# Substitutions in a minibinder against a Pseudomonas Hint domain-containing protein

Our target is a Hint domain-containing protein from Pseudomonas.

Target sequence: MPGNILRKGTLLILSGPANHLHIVMNDPVYSHEHGYDGVLAVNISSIKPGVYYDPSCILTTNCHPFVRWESWVVYKEAAVFDASRLDLKVDAGEIVSHHPVSDDLYNRVRAGFEISRHLPRKIGRFIRQNHF

Starting binder: DDNDYIDILQSIFYELSEKYGVEVDEEIVKIAEEIVRSLKKKIGKFSPELERRAFDALAEVFEERKALLR

Backbone model:
């Protein structure tokens, strides 16, 4: 019974006024801190004139079909999600799962977790505890 | 404020181009910007409601383009 929520997978999840592509960073792993099988996901937002953005990982228009404008990875909004709840929402059609990211894109996004000055401490802890 | 439409369109274009197999060209972008601006004036803010209505309106544009490619 493989789930829909896997490392390098993508999900369109509502964030503010629009759905944003979220990149799943790990296969589900039990988290004692959260009490469920967790997946770390991080969203992408377009770079906007005169608006601050975290430069730790900048995405160009040719790296993934979702990215139509130069975009940044919003590390400060990275979160650990309950994989089973996300999976249910995908099965129900409430969240759409699309093309996974390439290995190259995944590696670039993953590297930015080490560069960003805005990563919540609890997210860094989750990554370290689960070795991904 | 006006910048939030970029994220709305990025999401809509992705879903519709995947669904219809229609490439987003300069004309579609111009149509989309006018639709979103018009809806922003009517609704007053960028919101999930605005995205949904913009999606529906743009779906008609993509359907017409799909038919023309036949």
């Amino acid at each position: 019974m493989p789930g829909n929520i896997l490392r390098k997978g993508t999900l369109l999840i509502l964030s503010g006024p629009a759905n944003h592509l979220h990149i799943v960073m790990n296969d589900p792993v039990y988290s004692h801190e959260h009490g469920y099988d967790g997946v770390l996901a991080v969203n992408i937002s377009s770079i906007k004139p005169g608006v601050y953005y975290d430069p730790s990982c900048i995405l160009t228009t040719n790296c993934h079909p979702f990215v139509r404008w130069e975009s940044w990875v919003v590390y400060k909004e990275a979160a650990v999600f309950d994989a089973s709840r996300l999976d249910l929402k995908v099965d129900a059609g409430e969240i759409v799962s699309h093309h996974p990211v390439s290995d190259d894109l995944y590696n670039r996004v993953r590297a930015g977790f080490e560069i960003s000055r805005h990563l919540p401490r609890k997210i860094g802890r989750f990554i370290r505890q689960n070795h991904f | 404020d006006d910048n939030d439409y970029i994220d709305i369109l990025q999401s809509i274009f992705y879903e519709l181009s995947e669904k219809y197999g229609v490439e987003v060209d300069e004309e579609i972008v111009k149509i989309a910007e006018e639709i979103v601006r018009s809806l922003k004036k009517k609704i007053g803010k960028f919101s999930p409601e605005l995205e949904r209505r913009a999606f529906d309106a743009l779906a008609e544009v993509f359907e017409e383009r799909k038919a023309l490619l036949r």

Every structure and every change in binding here is a computer prediction, not a measurement.

Candidate 1. With E51S introduced, the binder's predicted affinity for the target rises. Glu51, in the binder's third helix, rests against the target's Ala18 and hydrogen-bonds to the backbone of Asn19. The shorter serine bonds to the backbone of target Pro17 instead, and binder Pro48 settles against that same proline. A small polar residue may let this helix fit the target's loop more closely. E51S becomes part of the working design.

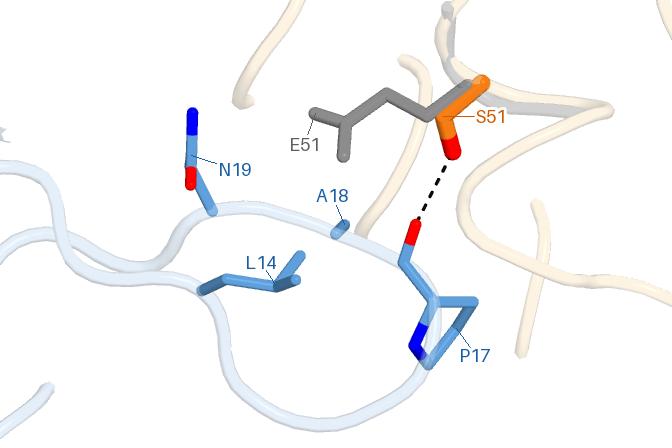
E51S, with the old side chain in gray, the new one in orange, and target residues Leu14, Pro17, Ala18 and Asn19 in blue. These views use one predicted model apiece and draw its polar contacts as dashes; the description keeps to bonds found in a majority of the models.

Candidate 2. The pair I8T and P48A is worth a look, because it impairs predicted binding. In the working design, Ile8 of the first helix touches the target's Pro17, while Pro48 of the third lies against the target's Leu14 and Pro17. Their smaller replacements only graze the target. Lost nonpolar contact is a likely cause, though we cannot divide the cost between the substitutions. Neither is kept.

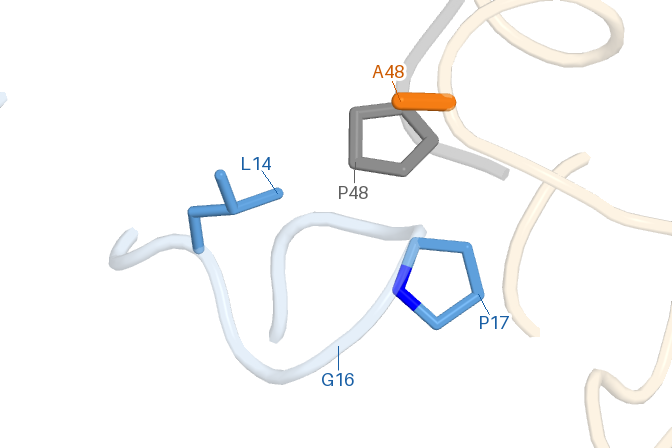
P48A beside target residues Leu14, Gly16 and Pro17.

Candidate 3. In silico, the affinity of the variant with I6H and E18H improves greatly over the working design. Both positions are in the binder's first helix. Ile6 leans on the target's Trp69, and histidine keeps that contact while adding a hydrogen bond. Binder Glu18 hardly reaches the target's His98 and His99, whereas its replacement sits against His98. Binder Glu15 also gains a hydrogen bond to target Asn19. Either substitution could account for the gain, and both go forward.

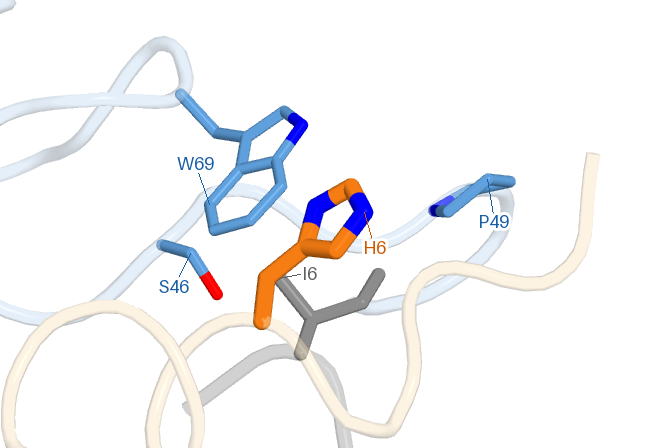
I6H with target residues Ser46, Pro49 and Trp69.

Candidate 4. With D7E in place, modelled affinity falls sharply. Asp7, in the binder's first helix, touches the target's His20, hydrogen-bonds to its Ser45 and Ser46, and forms a salt bridge with its Lys48. Glutamate keeps all of this, but binder His6 and Gln10 lose their hydrogen bonds to target Trp69. Fitting a longer side chain into the same site probably displaces its neighbors. We keep Asp7.

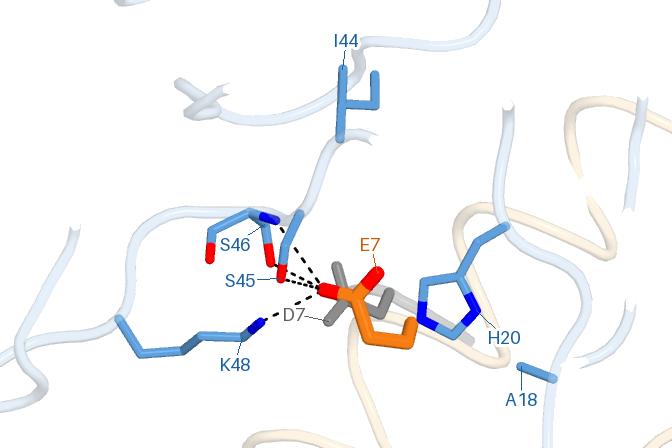
D7E among target residues His20, Ser45, Ser46 and Lys48.

Candidate 5. F13Y together with Y14E deserves a look, because the pair severely impairs predicted binding. On the binder's first helix, Phe13 lies against target Arg68, and Tyr14 nestles among the target's Leu12, His64, Pro65, Phe66 and His98. The variant cannot be placed reliably on the target, so we have no new contacts to read. A charged glutamate plausibly suits that ring-rich pocket poorly, but its effect is not isolated here. We drop both substitutions.

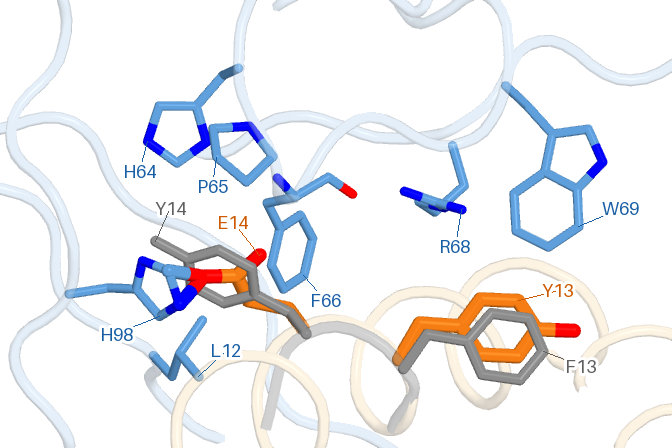
Y14E and F13Y with target residues Leu12, His64, Pro65, Phe66, Arg68, Trp69 and His98.

Candidate 6. In silico, affinity with F13Y alone declines steeply relative to the working design. Tyrosine meets the target's Arg68 as phenylalanine does. Binder Val24 loses touch with that arginine, while binder Tyr14 and His18 gain contacts elsewhere, so the contacts do not readily explain a loss this large. We do learn that the added hydroxyl is costly even without Y14E, and Phe13 stays.

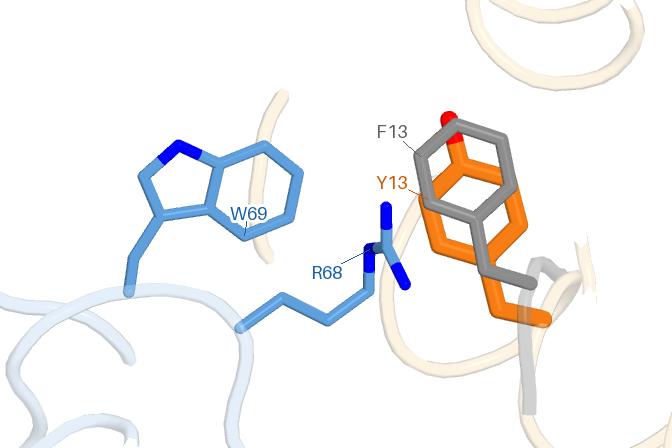
F13Y next to target residues Arg68 and Trp69.

Candidate 7. With E15D introduced, computed affinity drops a long way. From the binder's first helix, Glu15 lies along the target's Leu12 and hydrogen-bonds to its Asn19. Aspartate has the same charge but is one carbon shorter; it loses the bond and only brushes the target's Leu12, Val96 and His98. Reach appears to matter here, and the working design retains glutamate.

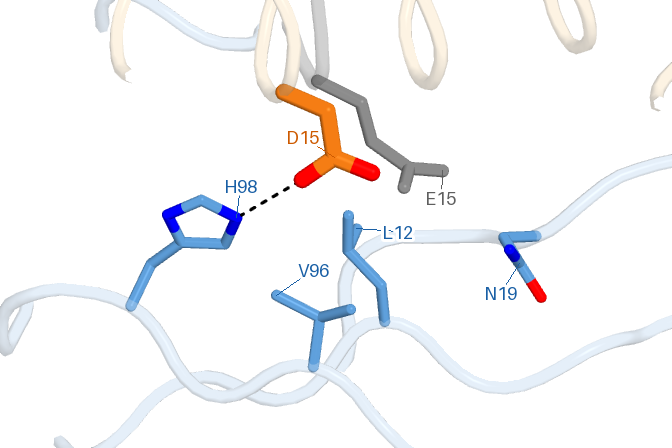
E15D with target residues Leu12, Asn19, Val96 and His98.

Candidate 8. L9A merits attention, because it greatly weakens predicted binding. Leu9, in the binder's first helix, flanks the target's Trp69. Alanine still touches that ring, and binder Val29 now does too, but binder Ser11 loses its hydrogen bond to the backbone of target Asn19. A methyl group presumably covers the tryptophan less well than leucine does, and the helix may shift in response. Leu9 remains.

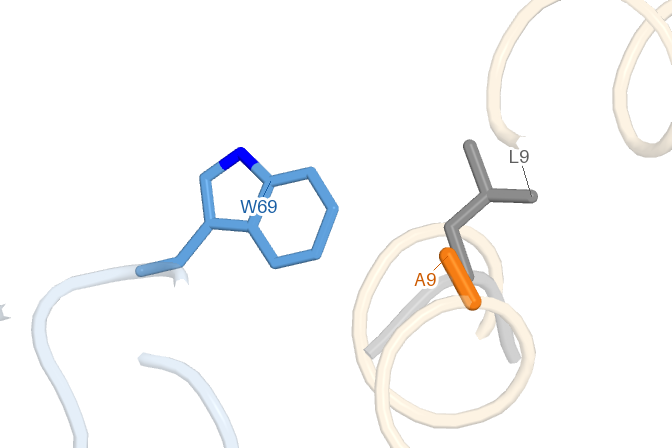
L9A beside target residue Trp69.

Candidate 9. In silico, the F46R variant's affinity declines relative to the working design. Phe46, in a binder loop, rests on the target's Pro17. Arginine makes only glancing contact there, and binder Pro48 comes away from the same proline. Aromatic rings often pair well with proline, and a flexible, charged side chain seems a poor stand-in. We keep Phe46.

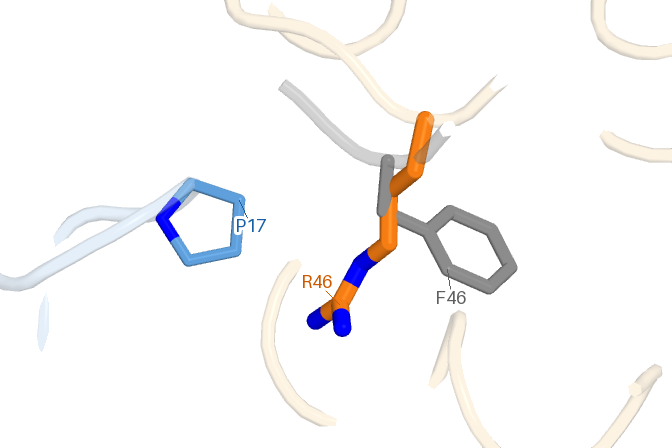
F46R beside target residue Pro17.

Candidate 10. With H6M introduced, the expected affinity falls. Binder His6 both touches and hydrogen-bonds to the target's Trp69. Methionine spreads across the target's Ser46, Lys48 and Trp69, but makes no such bond. Wider contact does not pay here, perhaps because a compact polar ring suits this spot better than a flexible nonpolar chain. His6 stays.

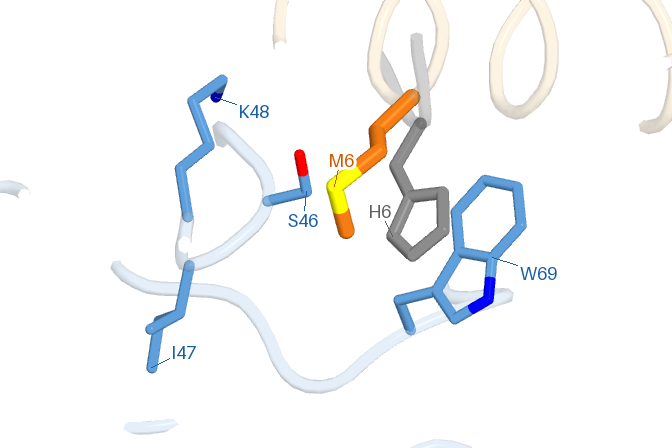
H6M with target residues Ser46, Ile47, Lys48 and Trp69.

Candidate 11. H18N is worth a look, because it improves predicted binding. Asparagine sits against the target's His98, as histidine does. The difference appears a helical turn away, where binder Tyr14 now hydrogen-bonds to the side chain and backbone of target His99. Binder Ser11 also reaches target Phe66. The smaller residue may give the tyrosine room to settle. Binder His6 loses its hydrogen bond to target Trp69, so that bond seems dispensable. H18N joins the working design.

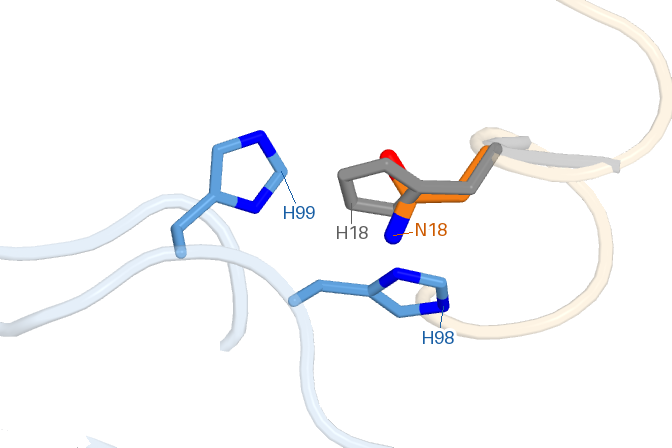
H18N next to target residues His98 and His99.

Candidate 12. In silico, the Y14F variant's affinity falls far below that of the working design. Phenylalanine occupies the same target pocket of Leu12, His64, Pro65, Phe66 and His98, and touches Leu21 as well. Without the hydroxyl, however, it cannot hydrogen-bond to target His99, and binder Glu15 also loses its bond to target Asn19. This suggests that the pocket needs the polar tip along with the ring. We keep Tyr14.

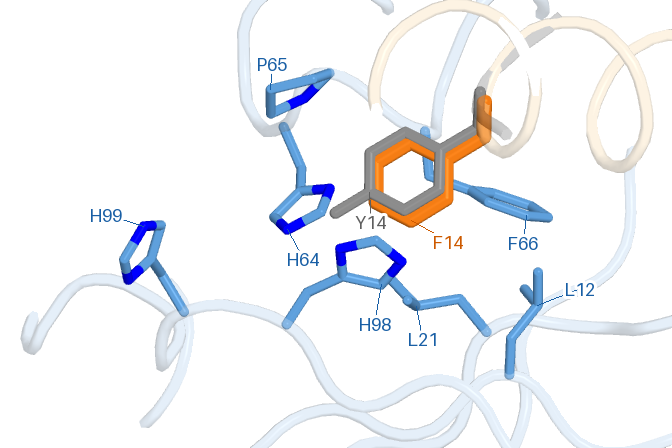
Y14F among target residues Leu12, Leu21, His64, Pro65, Phe66, His98 and His99.

Candidate 13. With Y14W in place, predicted affinity falls steeply. Tryptophan touches every target residue that tyrosine does, plus Leu21, yet the hydrogen bonds to target His99 vanish. Once more, binder Glu15 loses its bond to target Asn19, and binder Ser11 leaves target Phe66. A larger ring apparently cannot make up for a well-placed hydroxyl, and the working design is unchanged.

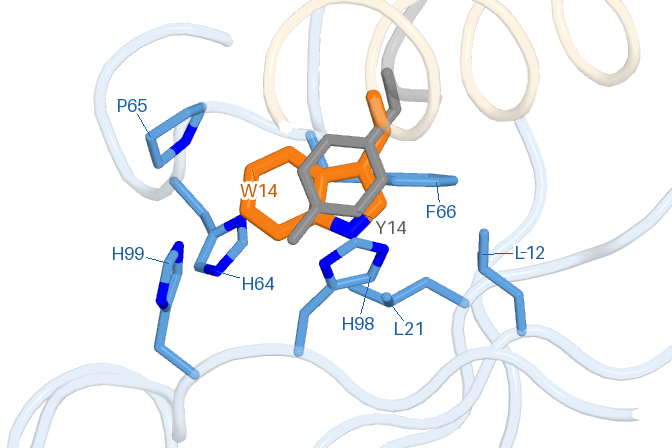
Y14W among target residues Leu12, Leu21, His64, Pro65, Phe66, His98 and His99.

Candidate 14. I8F deserves a look, because it weakens modelled binding. Binder Ile8 now rests against the target's Ala18. Phenylalanine covers both that residue and the adjacent Pro17, but binder Asp7 loses contact with target His20. The bulky ring may nudge the neighboring aspartate out of its best fit. Ile8 stays.

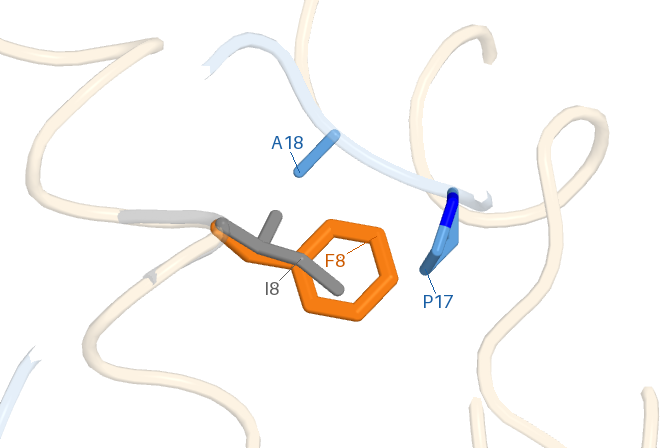
I8F beside target residues Pro17 and Ala18.

Candidate 15. In silico, the D4Q variant's affinity declines relative to the working design. Asp4, in the loop before the binder's first helix, only skims the target's Lys48. Glutamine finds target Pro17, but farther along the interface binder Tyr14 loses its contact and hydrogen bonds with target His99. One reading is that a new contact at one end tilts the helix at the other. We keep Asp4.

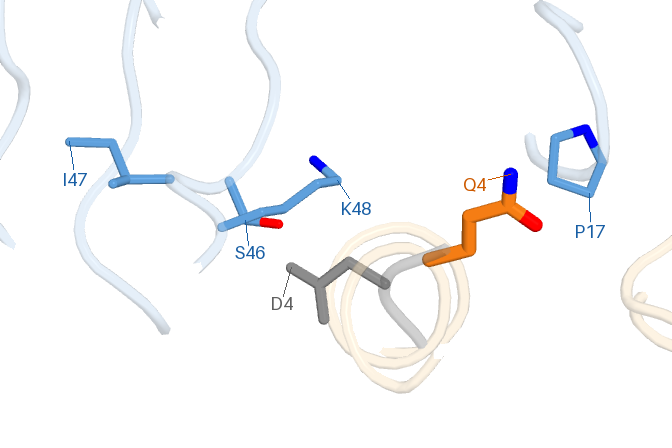
D4Q with target residues Pro17, Ser46, Ile47 and Lys48.

Candidate 16. With Q10F introduced, computed affinity drops sharply. Gln10, in the binder's first helix, lies against the target's Phe66 and Trp69 and hydrogen-bonds to the target backbone at Arg68 and Trp69. The variant yields no dependable bound structure, so its contacts are unknown. Phenylalanine cannot supply the amide's hydrogen bonds and may also be too bulky for the site. Gln10 remains.

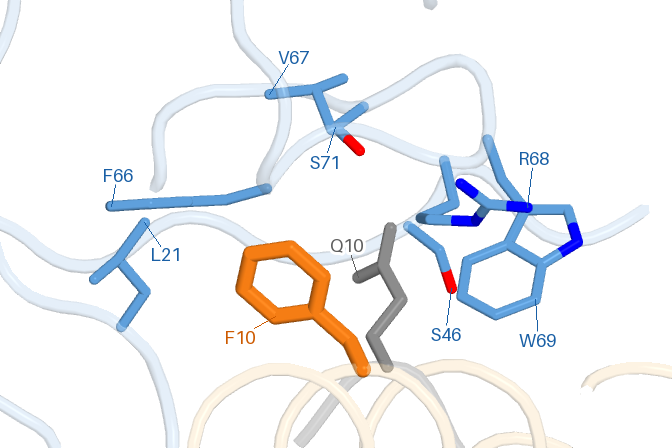
Q10F among target residues Phe66, Val67, Arg68, Trp69 and Ser71.

The best design overall is candidate 11. It differs from the start by I6H, E18N and E51S, and it is predicted to bind far better, through a confidently modelled interface.

Final binder: DDNDYHDILQSIFYELSNKYGVEVDEEIVKIAEEIVRSLKKKIGKFSPELSRRAFDALAEVFEERKALLR

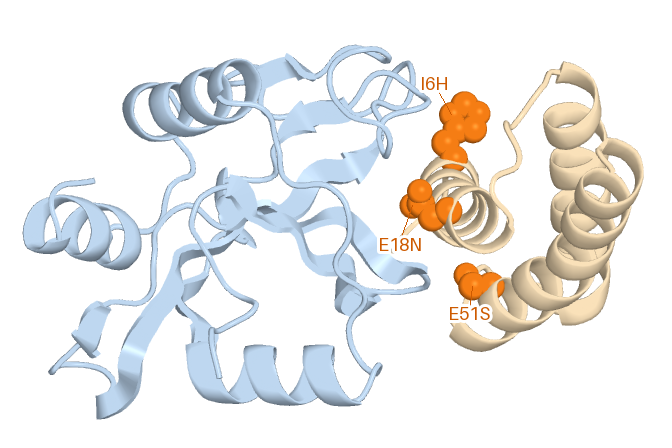
The final complex, with the target in pale blue, the binder in pale orange, and the side chains that differ from the start as orange spheres.

So what does this target want from a binder? The predictions favor an interface carried mainly by the binder's first helix. They favor a short acid at position 7 for the target's Ser45, Ser46 and Lys48, and a glutamine at 10 for the target backbone at Arg68 and Trp69. Position 14 does best with tyrosine, whose ring fills the pocket around target Phe66 while its hydroxyl reaches target His99. Position 15 does better with the longer acid, which reaches target Asn19.

Around that core, the predictions favor binder His6, Leu9 and Phe13 against the target's Trp69 and Arg68, and binder Ile8, Phe46 and Pro48 over the target's Pro17 and Ala18. Small polar residues do well at binder positions 18 and 51. What they suggest avoiding is trimming the nonpolar side chains, adding bulk at 8 or 10, lengthening the side chain at 4, or swapping the ring at 46 for arginine. Even conservative substitutions call for care, since one carbon more at 7 or fewer at 15, and one hydroxyl added at 13 or removed at 14, each carries a large predicted cost.